# Minibinder variants against a DUF5615 domain-containing protein

The surface that the binder covered on this DUF5615 domain-containing protein centred on an exposed strand near the target's C-terminus, with a neighbouring helix and adjoining loops. It mixed arginines with nonpolar side chains. The binder, a 92-residue miniprotein, laid its third strand alongside the target strand.

Target sequence: MRFLLDANMPRSATDLLARAGHDAVHVASTLLKDAADDRIADHARFESRAIITRDLDFADVRRYPPDDSAGFLVLRVPDSWIATEINDLLARFLRMGDLVERIPGHLVILDPRQVRFRPALEMEPKADD

Starting binder sequence: SVPKELEKEINKLFSRVRGHKFSALDEKSIKIAEKLAERLIKFLKEKGVKEFKVDVARNKKSDPALINIWYKVNGKDEFFMLMFTKDEDKEQ

Folding the sequences together gives this model.
């Protein structure tokens, strides 16, 4: 998948995503350095990149509707977390390929113990073999 | 409310399995997750929730076992997944 990492994400998360086979770009290495959230969202939509961020402003579906987007992955983690902790959580989520593939069109809120999708995902009767 | 009561029940269930290494390929982990899912199903029934699904994801690619939870109350639906991890980064 293609991702755009917000400034509040560690640069090392870009390498983590690349090792998992994803195309990831951090805003600090682009012309979006210091850009407002709306400009970041517009660029992500134009480039078909899912945004990865710790900024809960991106979790406002009225302002950032996930429909017709590559999606939003918002990490709700303690402010005290350092890059290692953030990357460990992200790595655990990335191993769930079936969920990663469902990021497009959704707001995904990733907590240390749970993942929420907005809109809600349809439950399948069986787990994938 | 059902969402808040469910959160308390989930936290209680997690405390029972603290320290267990979970894996989608590990039959012990799957059986533990299935027992937890059964308890969540009973809890939702006891609260009068009429529309819900709770199941355990079996994922050949995933290390952690997941419990998928969907329910609808007062016309609003919720979907989330519980991720079990054996490694608390640290007890903080």
């Amino acid at each position: 998948m293609r991702f755009l990492l917000d400034a509040n994400m560690p640069r090392s998360a870009t390498d983590l995503l690349a090792r998992a086979g994803h195309d990831a770009v951090h805003v600090a290495s682009t012309l979006l350095k210091d850009a407002a959230d709306d400009r970041i969202a517009d660029h992500a939509r134009f480039e078909s990149r899912a945004i990865i961020t710790r900024d809960l402003d991106f979790a406002d579906v009225r302002r950032y509707p996930p429909d017709d987007s590559a999606g939003f992955l918002v990490l709700r983690v303690p402010d005290s977390w350092i890059a290692t902790e953030i990357n460990d959580l992200l790595a655990r989520f990335l191993r769930m390929g079936d969920l990663v593939e469902r990021i497009p069109g959704h707001l995904v809120i990733l907590d240390p113990r749970q993942v929420r999708f907005r809109p809600a995902l349809e439950m399948e009767p069986k787990a994938d073999d | 409310s059902v969402p808040k009561e469910l959160e308390k029940e989930i936290n209680k269930l997690f405390s029972r399995v603290r320290g267990h290494k979970f894996s989608a390929l590990d039959e012990k982990s799957i059986k533990i997750a299935e027992k937890l899912a059964e308890r969540l199903i009973k809890f939702l029934k006891e609260k009068g929730v009429k529309e819900f699904k709770v199941d355990v994801a079996r994922n050949k690619k995933s290390d952690p076992a997941l419990i998928n939870i969907w329910y609808k109350v007062n016309g609003k639906d919720e979907f989330f997944m519980l991720m079990f991890t054996k490694d608390e980064d640290k007890e903080q």

All structures and outcomes here were computed predictions, and none was measured at the bench. Each step was compared with the template, meaning the best design up to that point. Mutated positions always belong to the binder.

## 1. E to Y at position 91

Changing E to Y at position 91 improved predicted binding. The glutamate, in a loop at the end of the binder, had made no lasting contact with the target. The tyrosine lay against target W81, R92, P112 and R113. An aromatic ring can rest on tryptophan, proline and the flat faces of arginines, so the gain probably came from covering this patch.

Elsewhere, binder N59 gained a hydrogen bond to target D98, and binder D63 lost its salt bridge with target R95. This variant became the template.

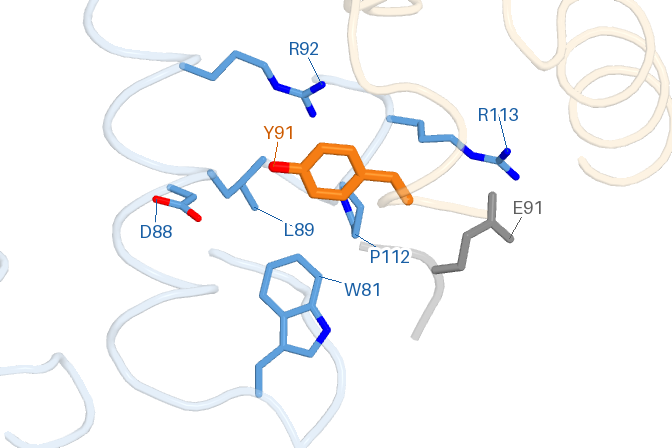
E to Y at position 91, with the old binder laid onto the new pose, the old side chain in gray, the new one in orange, and target residues including W81, R92, P112 and R113 in blue. These views use one predicted model apiece and draw its polar contacts as dashes; the discussion ignores those that don't recur across predictions.

## 2. E to R at position 78

The mutation of E to R at position 78 was predicted to weaken binding greatly. In the template, this glutamate on the third strand formed salt bridges with target R116 and R118. With arginine there, the binder could not be placed reliably on the target. The likely cause was the charge reversal, which removed an attraction and put a positive side chain opposite positive ones. E78 was retained.

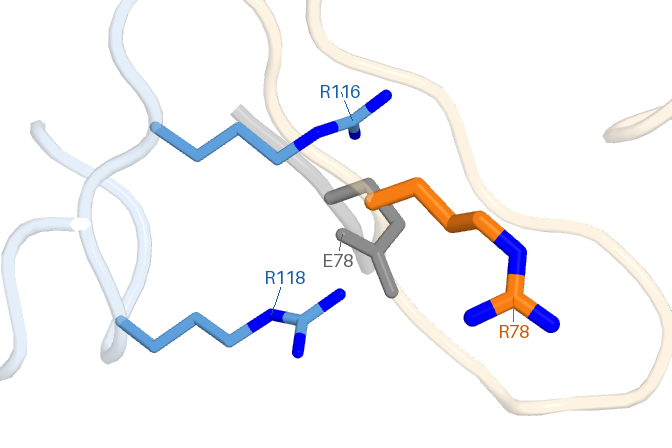
E to R at position 78 beside target R116 and R118, with the variant laid onto the earlier design's pose.

## 3. M to L at position 83

Predicted binding was sharply reduced by M to L at position 83. The methionine, on the third strand, had touched target M96, L110, R113, Q114 and V115, while its backbone was hydrogen-bonded to that of R113. The variant had no dependable bound arrangement to inspect. Leucine is also nonpolar, but it is shorter and branched, and in this template it may have been unable to follow the same contours. The mutation was dropped.

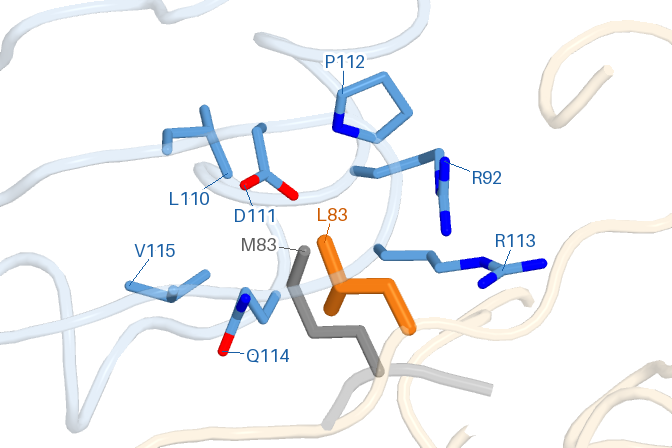
M to L at position 83, shown with target R92 and the stretch from L110 to V115.

## 4. N to Q at position 11

With N to Q at position 11, predicted binding was essentially unchanged. The asparagine in the first helix had a hydrogen bond to target R113, whereas the longer glutamine found no consistent partner. Binder D55 came against target M123, and the bond from binder N59 to target D98 disappeared. The bond to R113 seemed to be worth little, as is common where water can replace a polar partner. The template kept N11.

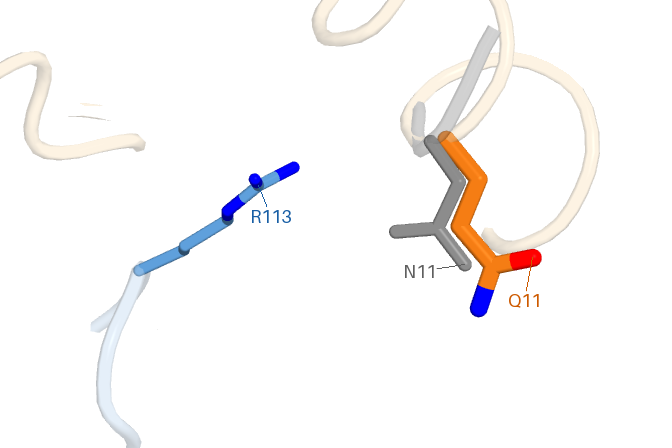
N to Q at position 11, shown with target R113.

## 5. F to V at position 79

The change of F to V at position 79 was expected to hurt badly. From the third strand, the phenylalanine had nestled against target F117, A120, L121 and M123, and its backbone had paired with that of F117. No trustworthy complex was predicted for the valine variant. Valine suits a strand, but it probably lacked the size and reach to cover this nonpolar patch. F79 stayed.

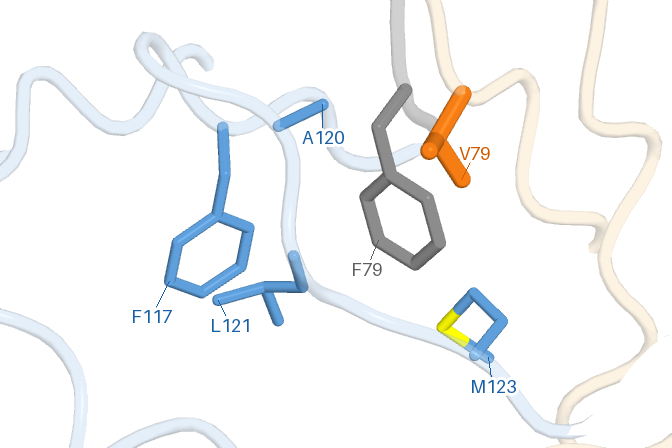
F to V at position 79 among target F117, A120, L121 and M123.

## 6. I to R at position 69

A large fall in predicted binding followed I to R at position 69. The isoleucine, on the second strand, had only grazed target M123, yet the variant could not be positioned with any certainty. Such a slight contact did not explain the loss. One possibility is that the isoleucine supported the binder's own fold, which a long, charged side chain disturbed. The template was left as it was.

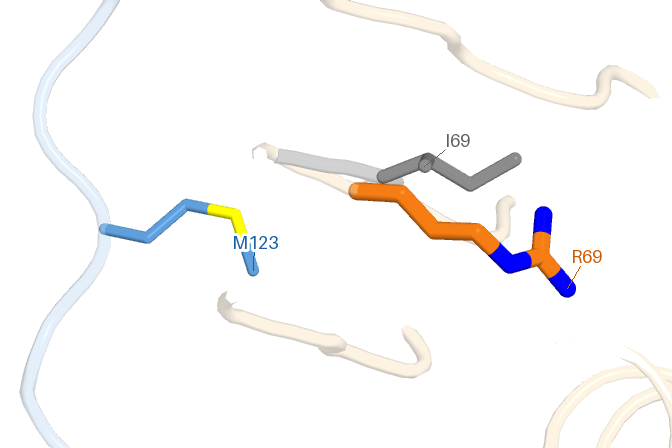
I to R at position 69 near target M123, with the variant laid onto the earlier design's pose.

## 7. F to I at position 80

Mutating F to I at position 80 was predicted to strengthen binding greatly. Both side chains, on the third strand, rested against target Q114 and R116, so the local contacts did not account for the difference. Farther away, binder E7 gained a salt bridge with target R76, and binder D77 settled against target A120 and hydrogen-bonded to its backbone. Binder N11 and N59 lost their hydrogen bonds to target R113 and D98, and binder K90 lost a salt bridge with target D88.

Isoleucine branches close to the backbone and favors an extended conformation, so it may have steadied the pairing strand and let the binder sit differently. I80 was carried forward.

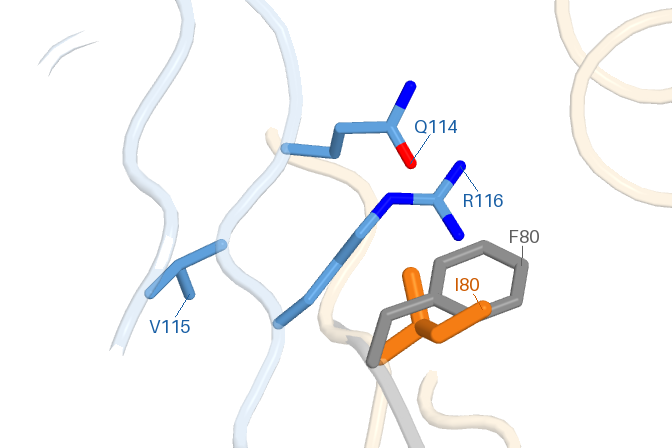
F to I at position 80 opposite target Q114, V115 and R116.

## 8. S to E at position 62 and D to S at position 77

Together, S to E at position 62 and D to S at position 77 improved predicted binding. The loop serine at 62 had no regular partner, while the glutamate formed a salt bridge with target R95. At 77, on the third strand, serine kept the aspartate's packing and hydrogen bonding with target A120 and added a bond between the two backbones. Binder W70 also came into contact with A120.

The new charge pair, the extended backbone pairing or both could have been responsible, since neither mutation was tested alone. Both entered the template.

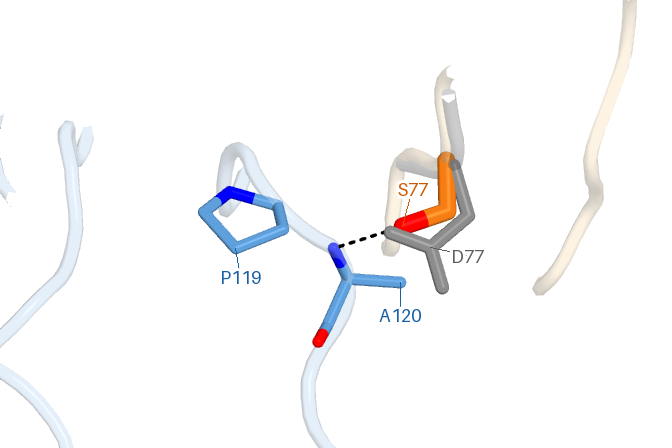
D to S at position 77, shown with target P119 and A120.

## 9. E to H at position 88

The substitution of E to H at position 88 was expected to help. This loop glutamate had formed a salt bridge with target R113, which the histidine merely brushed. Binder M81 also lost its packing against target V115, binder M83 its contact with target M96, and binder Y91 a hydrogen bond to target R92. These changes were all losses and left the improvement unexplained. H88 joined the template.

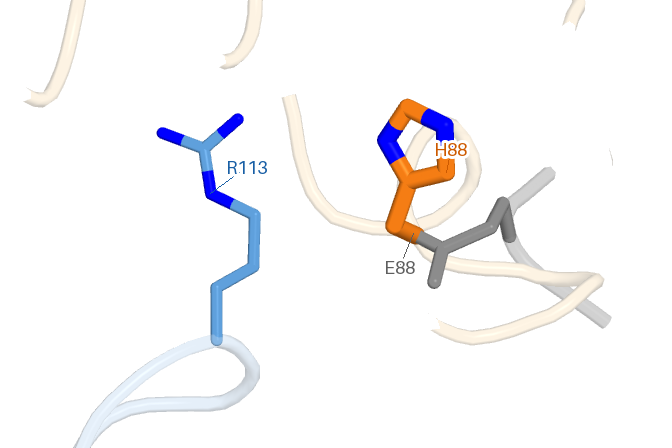
E to H at position 88, shown with target R113.

## 10. M to L at position 83

On the updated template, M to L at position 83 left predicted binding about the same. The methionine now lay against target R113 and Q114, and the leucine against target M96 and R113. Both made the backbone hydrogen bond with R113.

In step 3, where the same mutation was very costly, the methionine had also reached target L110 and V115. The interface may since have come to depend less on this side chain, perhaps because other regions held it in place. The template retained M83.

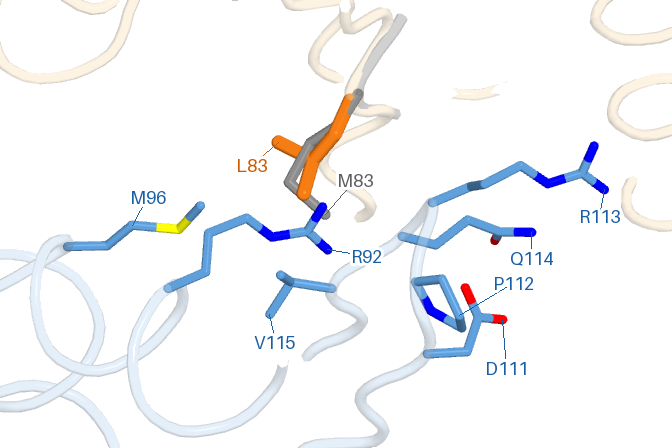
M to L at position 83, shown with target R92, M96 and D111 through V115.

## 11. P to M at position 64

Predicted binding was improved by P to M at position 64. The proline on the second strand had no persistent contact with the target, whereas the methionine reached M96 at the end of the target helix. New packing also appeared between binder K60 and target D128, binder E62 and target R95, and binder M81 and target V115.

A flexible nonpolar side chain plausibly suited the target methionine, and removing proline may also have relaxed the binder's strand. M64 was adopted.

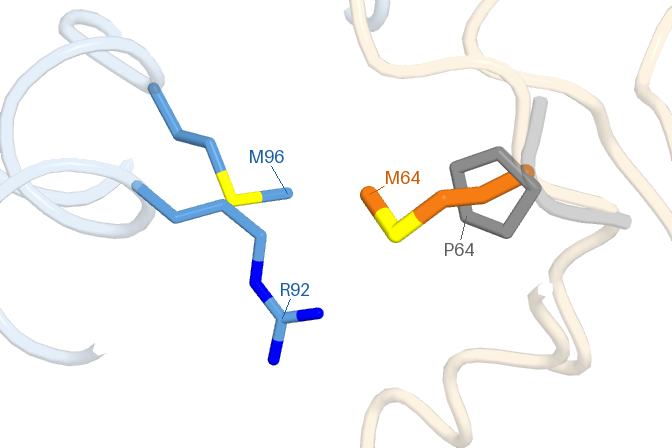
P to M at position 64, shown with target R92 and M96.

## 12. F to W at position 14

Exchanging F to W at position 14 made little difference to predicted binding. Either ring, projecting from the first helix, leaned on target R113. Binder M64 gained contact with target R92, while binder K60 lost its packing against target D128. Phenylalanine apparently offered the arginine enough aromatic surface already, and it remained in the template.

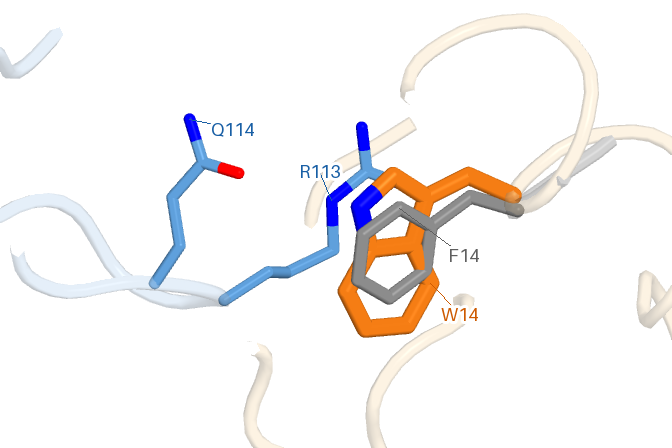
F to W at position 14 beside target R113 and Q114.

## 13. N to L at position 68

The mutation of N to L at position 68 was expected neither to help nor to hurt. The asparagine on the second strand had touched target M123, but the leucine, although more hydrophobic, held no stable contact. Binder M64 and M83 picked up target R92, and binder M81 picked up target M96. These shifts may have offset the loss, or the original contact may have mattered little. N68 was kept.

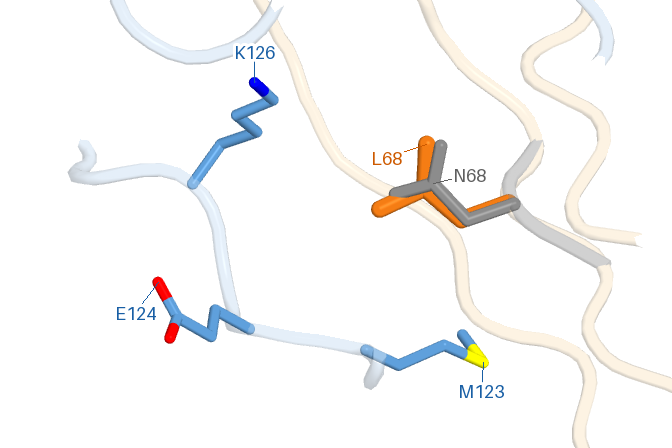
N to L at position 68, shown with target M123, E124 and K126.

## 14. K to R at position 60

Predicted binding held steady after K to R at position 60. The loop lysine had lain against target D128 and D129 and hydrogen-bonded to the backbone of D129. Arginine kept the positive charge but only skimmed D128. These aspartates end the target chain and may be mobile, which could explain why loosening the contact cost so little. The mutation was not carried forward.

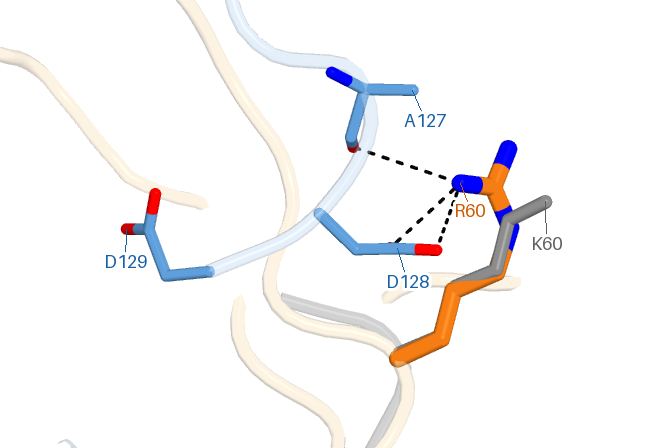
K to R at position 60, shown with target A127, D128 and D129.

## 15. N to D at position 11

Changing N to D at position 11 had no clear effect on predicted binding. In this template the helix asparagine hardly reached target R113, and the aspartate formed a salt bridge with it. The attraction may have been balanced by the cost of drawing charged groups away from water. Taken with step 4, this suggested that a polar link from position 11 to R113 contributed little. N11 stayed.

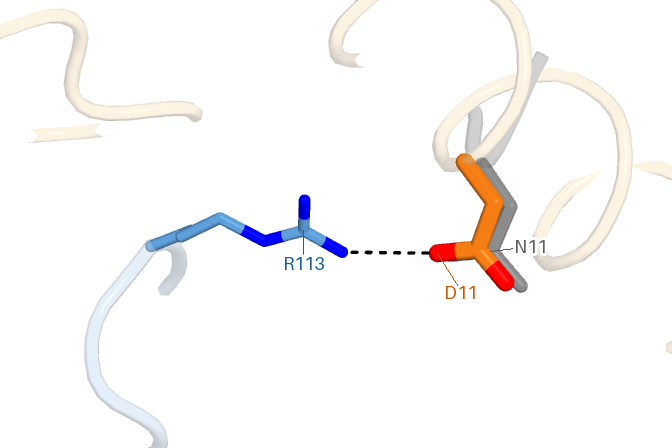
N to D at position 11, shown with target R113.

## 16. H to Q at position 88

With H to Q at position 88, predicted binding was about unchanged. Both loop residues made only glancing contact with target R113, and binder K60 lost its packing against target D129. Because glutamine served as well as histidine, the gain in step 9 may have owed more to removing glutamate than to adding a ring. The template kept H88.

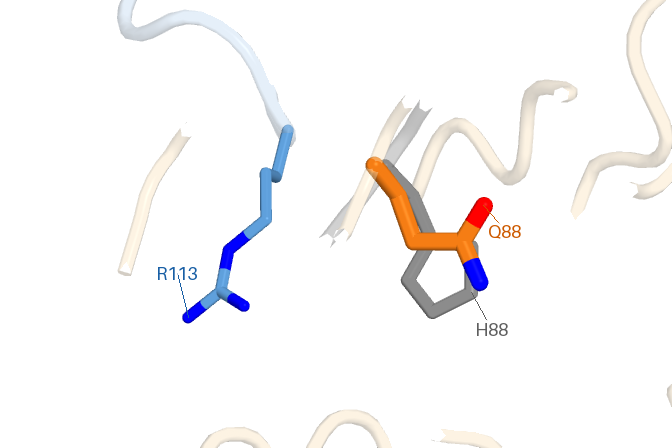
H to Q at position 88, shown with target R113.

## The best design

The variant from step 11 ranked highest and was predicted to bind far better than the starting design. It carried S to E at position 62, P to M at position 64, D to S at position 77, F to I at position 80, E to H at position 88 and E to Y at position 91. Its interface was modelled with confidence.

Final binder sequence: SVPKELEKEINKLFSRVRGHKFSALDEKSIKIAEKLAERLIKFLKEKGVKEFKVDVARNKKEDMALINIWYKVNGKSEFIMLMFTKDHDKYQ

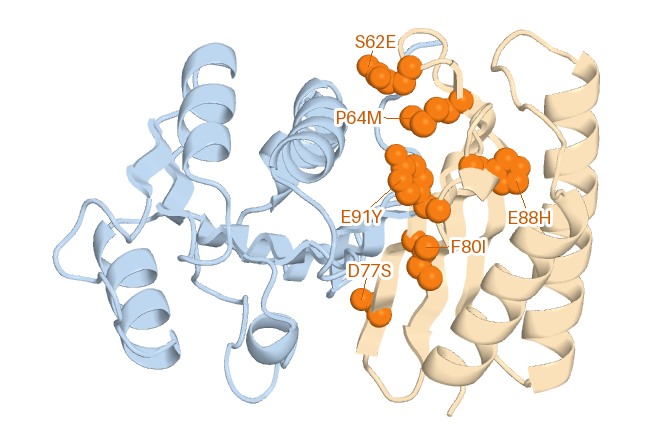
The whole final complex, with the target in pale blue, the binder in pale orange and the side chains that differ from the start as orange spheres.

## What this target wants from a binder

The predictions favored a binder strand paired with the target's backbone, through binder positions 77, 79, 81 and 83. Along it they favored an acidic side chain at 78 facing target R116 and R118, a large aromatic at 79 for the patch around target F117, and isoleucine over phenylalanine at 80. Methionines at 81 and 83 covered nonpolar surface, with leucine tolerated at 83 in only one of two templates.

Around the strand, the predictions favored tyrosine at 91 against target W81 and P112, methionine at 64 against target M96, and a neutral polar residue at 88. Glutamate at 62, facing target R95, and serine at 77 were favored as a pair. The changes tried at 11, 14, 60 and 68 offered no predicted gain. Those to avoid were a positive charge at 78, a small side chain at 79, and arginine in place of the nonpolar residue at 69.